Engineer: The target is a SnoaL-like polyketide cyclase from Burkholderiaceae: MQADQLTQAAAREAVERLYRAFSGKDVALLREAVTPDWEYLPEPPGQASGPDQMIPIFADLASALPDMRIEILDMLIQDHRVGVRAEVSGTQSGPLMGIAATKKAIRFAIHSFHEVRDGRVSKTWHLEDWLSVFRQLDAVPPGVNPPA

The starting minibinder is: SAEVLRRLVEAIEEAAENGDELYFYYVYQFFRLFSSMPEEEREENAEYKEEFREIVREAQRRSRRQR

Folding the sequences together gives this model.
């Protein structure tokens, strides 16, 4: 009971720091939240591990979604593994994945699994609902992905 | 590498023209690959980033006209 509660509390805190770092596009906080060998999966070929892989991505997000917030909707913890259902919201004020700024508010789901090691996140399997983002921003080419 | 970026730009443009659902896959792959490059390499390949942005922007304009 007590040891299991302490393990869950440590895992929750580690993951919460990770999400604060992403929400704030805060590389310094990210370096505290993840291990030096942190994997952000799936990786492009040749992607270096560790928190610094996120520097260019955080820069892009800061330009595109300066008011971005991430809300954790569910967190399930078993031992060193954590599942998170979250929602990202923000106003698209700059280019996002090639999509020219629209000033539209967007809201989309992200689902992730994490592993926690020594009080820090060591692996993240991420999935974002980018199709929803393209639809919200009117960026789906004609004939691609027929309307729902 | 520059070769992979070039092939992705070509694939994105073709997919947009043909209504190919792989469009989203190629767009995401370009974004992740370009973002994973060191700053010097990104600067060397800036022309492909501009082509990528123009293709996506044109798709965005076409989508708005369809509405």
């Amino acid at each position: 009971m007590q040891a299991d509660q302490l393990t869950q509390a440590a895992a929750r805190e580690a993951v919460e720091r990770l999400y604060r770092a992403f929400s704030g596009k805060d590389v310094a906080l990210l370096r505290e939240a993840v291990t030096p060998d942190w994997e952000y999966l799936p990786e492009p070929p040749g992607q270096a591990s560790g928190p610094d892989q996120m520097i260019p991505i955080f820069a892009d997000l800061a330009s595109a979604l300066p008011d971005m917030r991430i809300e954790i909707l569910d967190m399930l913890i078993q031992d060193h593994r954590v599942g998170v259902r979250a929602e990202v919201s923000g106003t698209q004020s700059g280019p996002l994945m090639g999509i020219a700024a629209t000033k539209k508010a967007i809201r989309f789901a992200i689902h992730s699994f994490h592993e926690v090691r020594d009080g820090r996140v060591s692996k993240t399997w991420h999935l974002e609902d980018w199709l929803s983002v393209f639809r919200q921003l009117d960026a789906v080419p004609p004939g691609v992905n027929p309307p729902a | 590498s520059a070769e992979v970026l070039r092939r992705l730009v070509e694939a994105i443009e073709e997919a947009a023209e043909n209504g190919d659902e792989l469009y989203f896959y190629y767009v995401y792959q370009f974004f992740r690959l370009f973002s994973s490059m060191p700053e010097e390499e990104r600067e060397e390949n800036a022309e492909y980033k501009e082509e990528f942005r123009e293709i996506v922007r044109e798709a965005q304009r076409r989508s708005r006209r369809q509405r």

Analyst: All structures and binding outcomes here are computed predictions, not measurements.

Engineer: What happens with binder mutations Phe52 to Tyr and Gln66 to Ala?

Analyst: The candidate is expected to be a far weaker binder. In helix 3, Phe52 rests against target Met97 and Gly98, and Gln66 against target Pro142. The candidate has no reliable placement, so contacts cannot explain the loss.

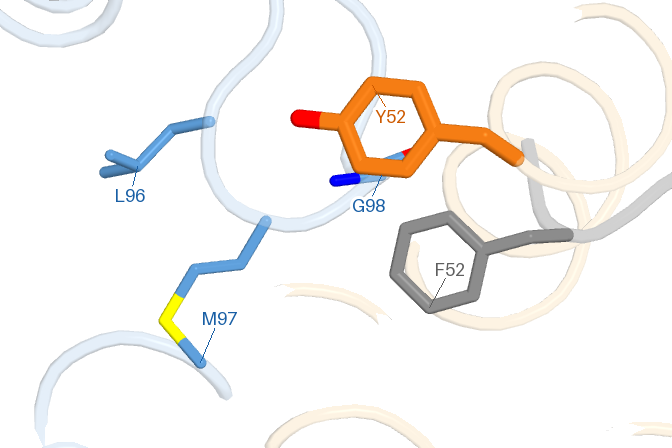
Phe52 to Tyr is overlaid on the earlier pose near target Met97 and Gly98, with the old side chain gray, the new orange and the target blue. Only one of the repeated predictions is pictured each time, with dashes for its possible hydrogen bonds; some don't hold up in repeat predictions, and the text doesn't count them.

Engineer: And Tyr23 to Val with Val56 to Leu?

Analyst: Much weaker binding is predicted, with no dependable pose. Originally, Tyr23 in helix 2 meets target Pro141, and Val56 meets target Gly98 and Ile99. Lost reach at 23 or crowding at 56 could be responsible.

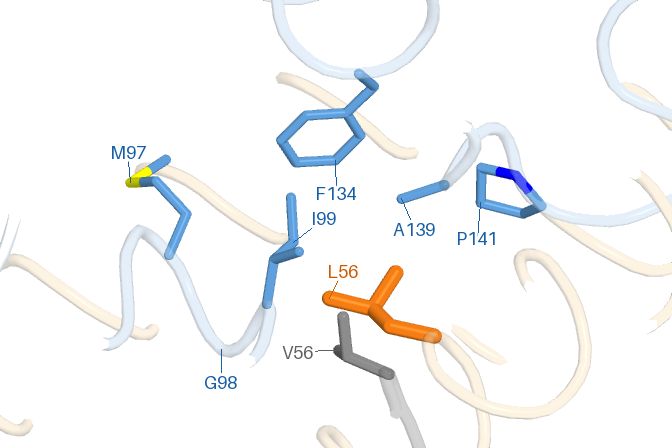
Val56 to Leu is shown near target Gly98, Ile99 and Phe134.

Engineer: What about Gly19 to Val and Glu21 to Asp?

Analyst: This too should be a far weaker binder, and its placement is uncertain. Both original residues only graze the target around Val144. They sit in the binder's first loop, which may need glycine's flexibility.

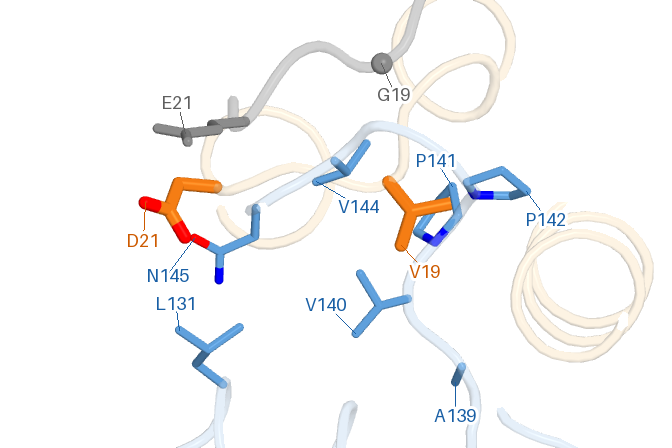
Gly19 to Val and Glu21 to Asp are overlaid on the earlier pose near target Pro142, Val144 and Asn145.

Engineer: How does Ala59 to Thr fare?

Analyst: It is expected to be a stronger binder and becomes the best design so far. Like alanine, threonine touches target Pro141 from helix 3. Binder Tyr23 now also reaches target Phe134, and binder Phe31 reaches target Asp60, so the extra bulk may subtly adjust the fit.

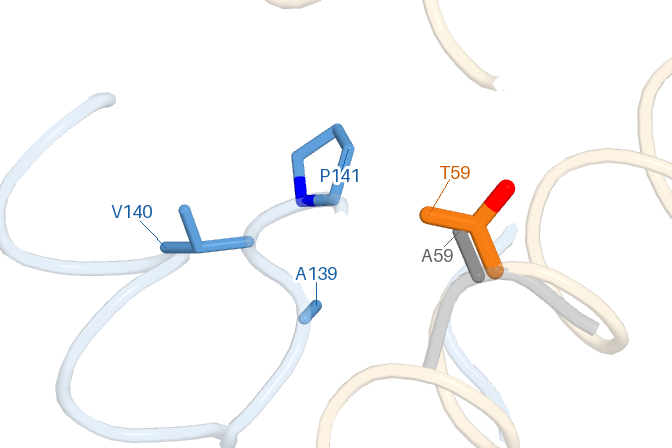
Ala59 to Thr is shown beside target Ala139, Val140 and Pro141.

Engineer: Keeping Thr59, what does Glu21 to Trp do?

Analyst: The prediction is a far weaker binder, without a convincing pose. Glu21 only brushes target Val144, so its contacts explain little. A bulky aromatic may suit this loop poorly.

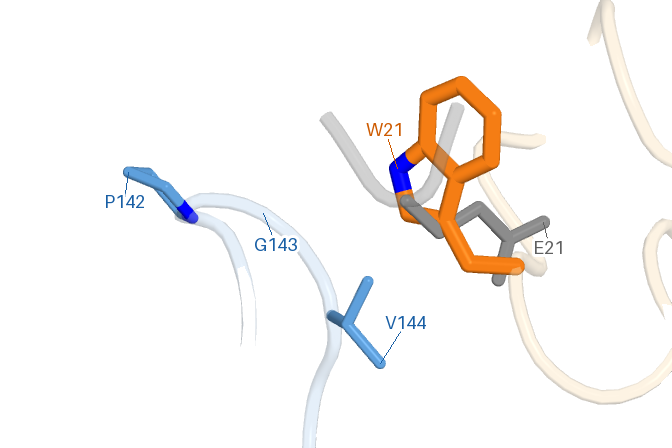
Glu21 to Trp is shown near target Pro142, Gly143 and Val144.

Engineer: And Phe31 to Trp with Gln66 to Ala?

Analyst: A stronger binder is expected, and both mutations carry forward. In helix 2, Phe31 touches target Asp60 and Met97. Tryptophan keeps Met97, adds target Ile57, Leu61 and Trp130, and hydrogen-bonds to Asp60. Its larger ring and NH donor plausibly suit this acid-edged hydrophobic patch. Ala66 still meets target Pro142, and neither mutation's share is isolated.

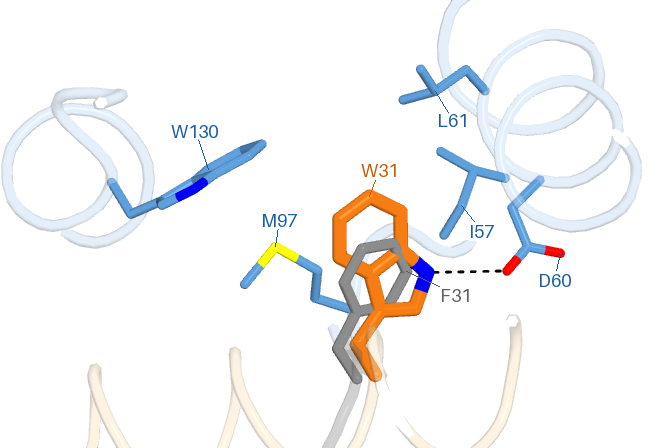
Phe31 to Trp is shown among target Ile57, Asp60, Leu61, Met97 and Trp130.

Engineer: What follows from Trp31 to Val and Phe52 to Gln?

Analyst: The candidate is modelled as a far weaker binder, in a different pose. Val31 retains only target Met97, and Gln52 makes no lasting contact. Stripping two aromatic rings from around that methionine probably costs too much nonpolar packing.

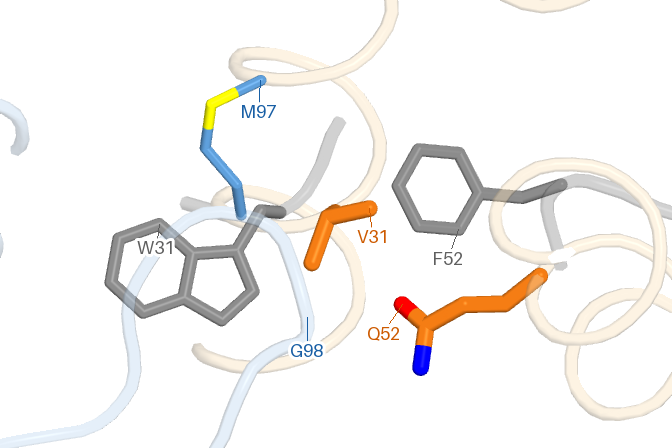
Trp31 to Val and Phe52 to Gln are shown near target Met97 and Gly98, with the old binder overlaid on the new pose.

Engineer: And Trp31 to Tyr with Phe52 to Tyr?

Analyst: Predicted binding is about unchanged, so neither is kept. Tyr31 preserves the hydrogen bond to target Asp60 but loses Ile57, Leu61 and Trp130. Tyr52 gains a hydrogen bond to the target's Met97 backbone, while binder Ser35 loses its bond to Asp60. These changes may offset each other. Tyr52 is tolerated alongside Ala66 here, so that pair's earlier setback seems to depend on context.

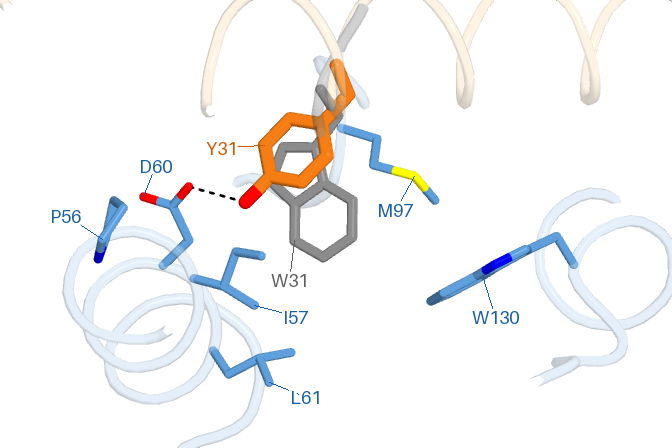
Trp31 to Tyr is shown near target Asp60, Met97 and Trp130.

Engineer: What about Phe24 to Leu and Ser63 to Gly?

Analyst: Expect a far weaker binder. In helix 2, Leu24 keeps target Leu131 and Phe134 but loses Val140, Pro141 and Val144. Gly63 gives up serine's hydrogen bonds to the target backbone at Asp138 and Val140, and may loosen helix 3. Binder Gln60 also stops packing against target Ala100. Either mutation could contribute.

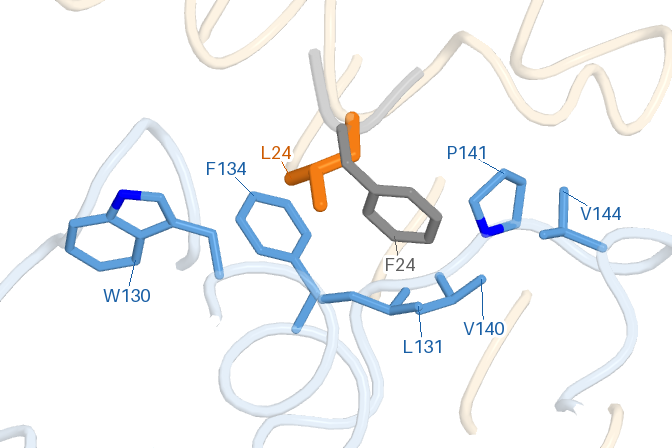
Phe24 to Leu is shown among target Leu131, Phe134, Val140 and Val144.

Engineer: How about Tyr28 to Phe?

Analyst: It is expected to be a weaker binder. This helix 2 ring still lies against target Met97 and Trp130 and even adds His126, so the contacts don't explain the decline. The hydroxyl may suit the polar surroundings near target His126 and Glu128.

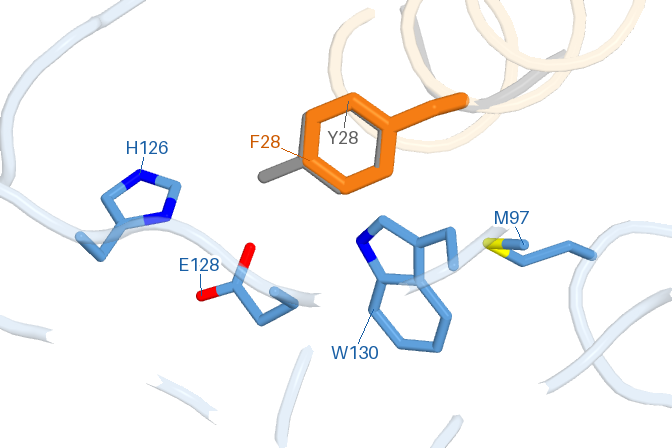
Tyr28 to Phe is shown with target Met97, His126, Glu128 and Trp130.

Engineer: And Trp31 to Met with Val56 to Asp?

Analyst: Far weaker binding is predicted, with no trustworthy placement. Methionine cannot replace tryptophan's hydrogen bond to target Asp60, and aspartate would put a charge against target Gly98 and Ile99. Either could hurt.

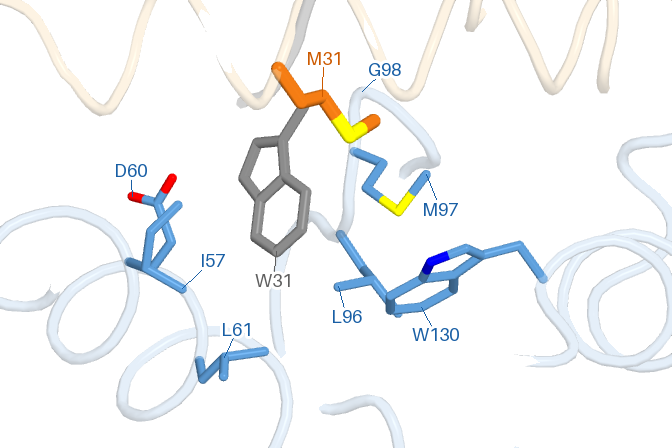
Trp31 to Met is overlaid on the earlier pose near target Asp60, Met97 and Trp130.

Engineer: What does Tyr23 to Leu do?

Analyst: It should bind about as well as the best design so far, which keeps Tyr23. Leucine holds target Pro141 but loses Phe134. Elsewhere, gains such as a salt bridge from binder Glu21 to target Arg135 may balance losses such as binder Ser35's bond to target Asp60. A ring seems optional here.

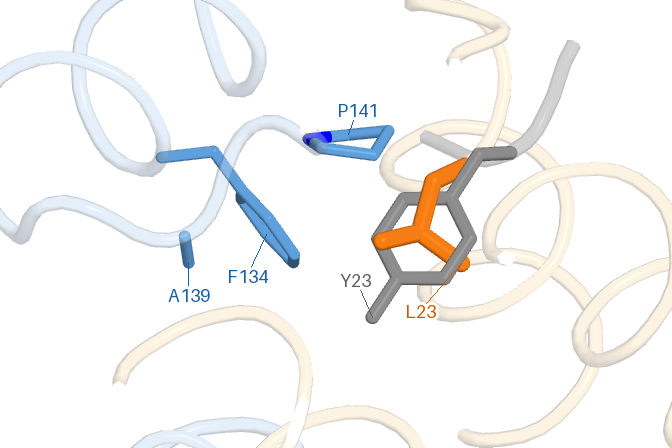
Tyr23 to Leu is shown beside target Phe134, Ala139 and Pro141.

Engineer: And Gly19 to Trp with Trp31 to Tyr?

Analyst: That pair is expected to give a much weaker binder, with no settled pose. Tyr31 was tolerated earlier, though alongside Tyr52, so suspicion falls on replacing Gly19. It only skims target Pro142 to Val144, again suggesting an effect on loop shape.

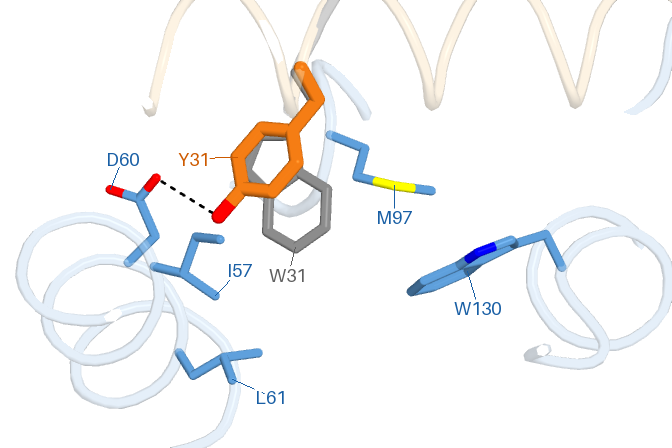
Trp31 to Tyr is shown among target Ile57, Asp60 and Met97.

Engineer: What about Arg42 to Lys?

Analyst: No real change in binding is predicted, and Arg42 stays. Both are positively charged, and from helix 3 both scarcely reach target Pro56.

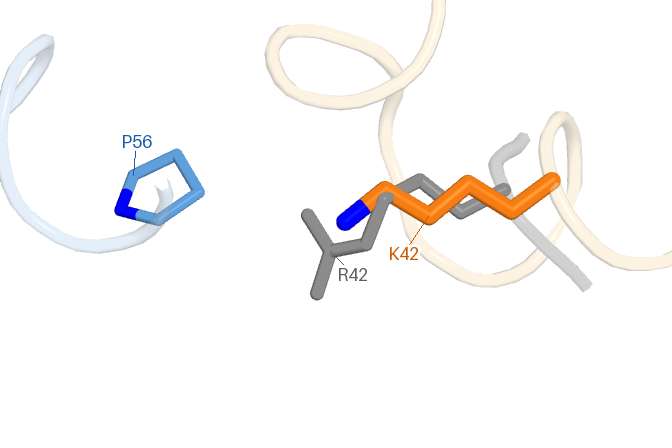
Arg42 to Lys is shown near target Pro56.

Engineer: And Val4 to Tyr with Phe24 to Val?

Analyst: This candidate is expected to be a stronger binder, and both mutations are kept. Val4 has no persistent contact, whereas Tyr4 reaches from helix 1 to target Pro45, and aromatic rings often pack well against proline. Val24 keeps target Leu131 and Phe134 and adds Trp130. Neither mutation can take sole credit. Valine sheds the same contacts that Leu24 did, which hints that Gly63 drove that earlier loss.

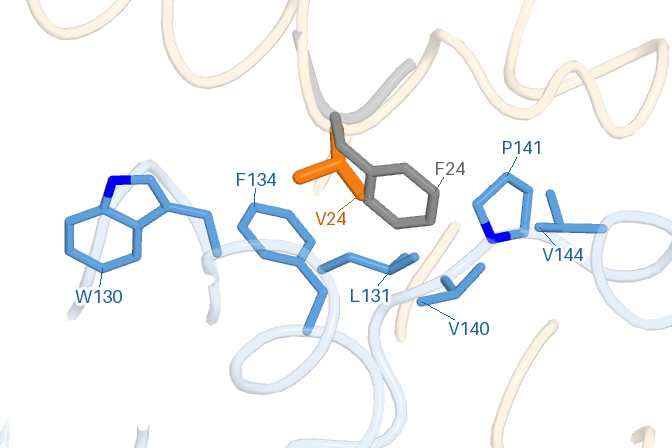
Phe24 to Val is shown among target Trp130, Leu131 and Phe134.

Engineer: What happens with Val24 to Asp?

Analyst: A far weaker binder is predicted, with no reliable pose. Aspartate would face the target's hydrophobic Trp130, Leu131 and Phe134, where burying a charge is probably costly.

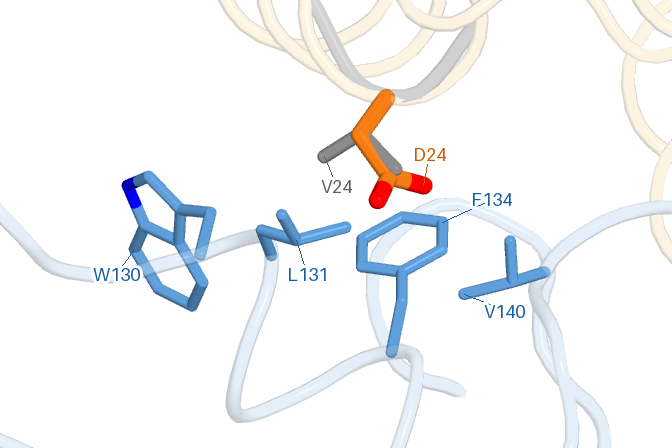
Val24 to Asp is overlaid on the earlier pose near target Trp130, Leu131 and Phe134.

Engineer: And Tyr23 to His with Leu33 to Ala?

Analyst: Binding is expected to be much weaker, and the pose shifts. Tyr23 covers target Phe134 and Pro141, and Leu33, also in helix 2, meets target Pro44. Neither replacement holds a contact, and binder Gln60 loses its hydrogen bond to target Ala100. Reduced hydrophobic packing at two points may unseat the helix.

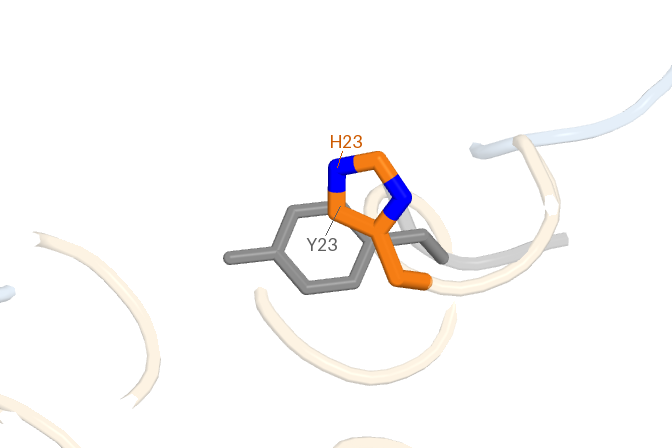
Tyr23 to His is shown with the old binder overlaid on the new pose.

Engineer: Which design is best overall?

Analyst: It combines Val4 to Tyr, Phe24 to Val, Phe31 to Trp, Ala59 to Thr and Gln66 to Ala. Its interface is confidently modelled, and it is expected to be a far stronger binder than the start: SAEYLRRLVEAIEEAAENGDELYVYYVYQFWRLFSSMPEEEREENAEYKEEFREIVRETQRRSRRAR

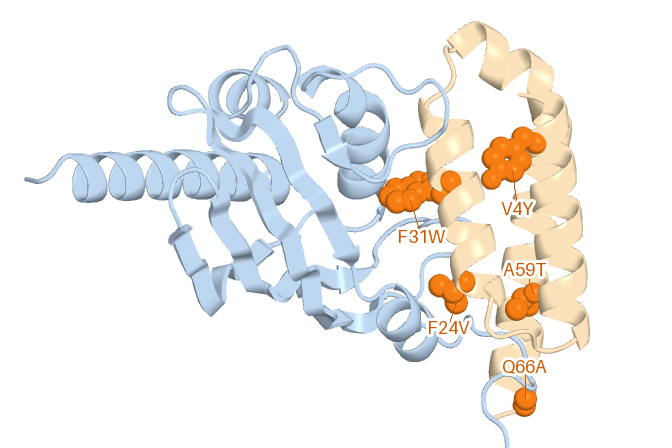
The final complex shows the target in pale blue and the binder in pale orange, with mutated side chains as orange spheres.

Engineer: What does this target want from a binder?

Analyst: The predictions favor a largely hydrophobic face on helix 2. That means tyrosine or leucine at 23 for target Pro141, a nonpolar residue at 24 for target Leu131 and Phe134, and tyrosine at 28. Position 31 suits an aromatic that can hydrogen-bond to target Asp60. Binder Tyr4, Arg32 and Leu33 cover the target's loop from Pro42 to Pro45.

On helix 3, they favor an aromatic at 52 and valine at 56 against target Met97 to Ile99, and threonine at 59 against target Pro141. Binder Gln60 and Ser63 hydrogen-bond to the target backbone, and binder Arg67 pairs with target Asp138.

They disfavor aspartate at 24, tryptophan at 21 and removing Tyr28's hydroxyl. Paired mutations also argue, less conclusively, against replacing Gly19 or Ser63, putting a charge at 56, or losing the rings at 31 and 52.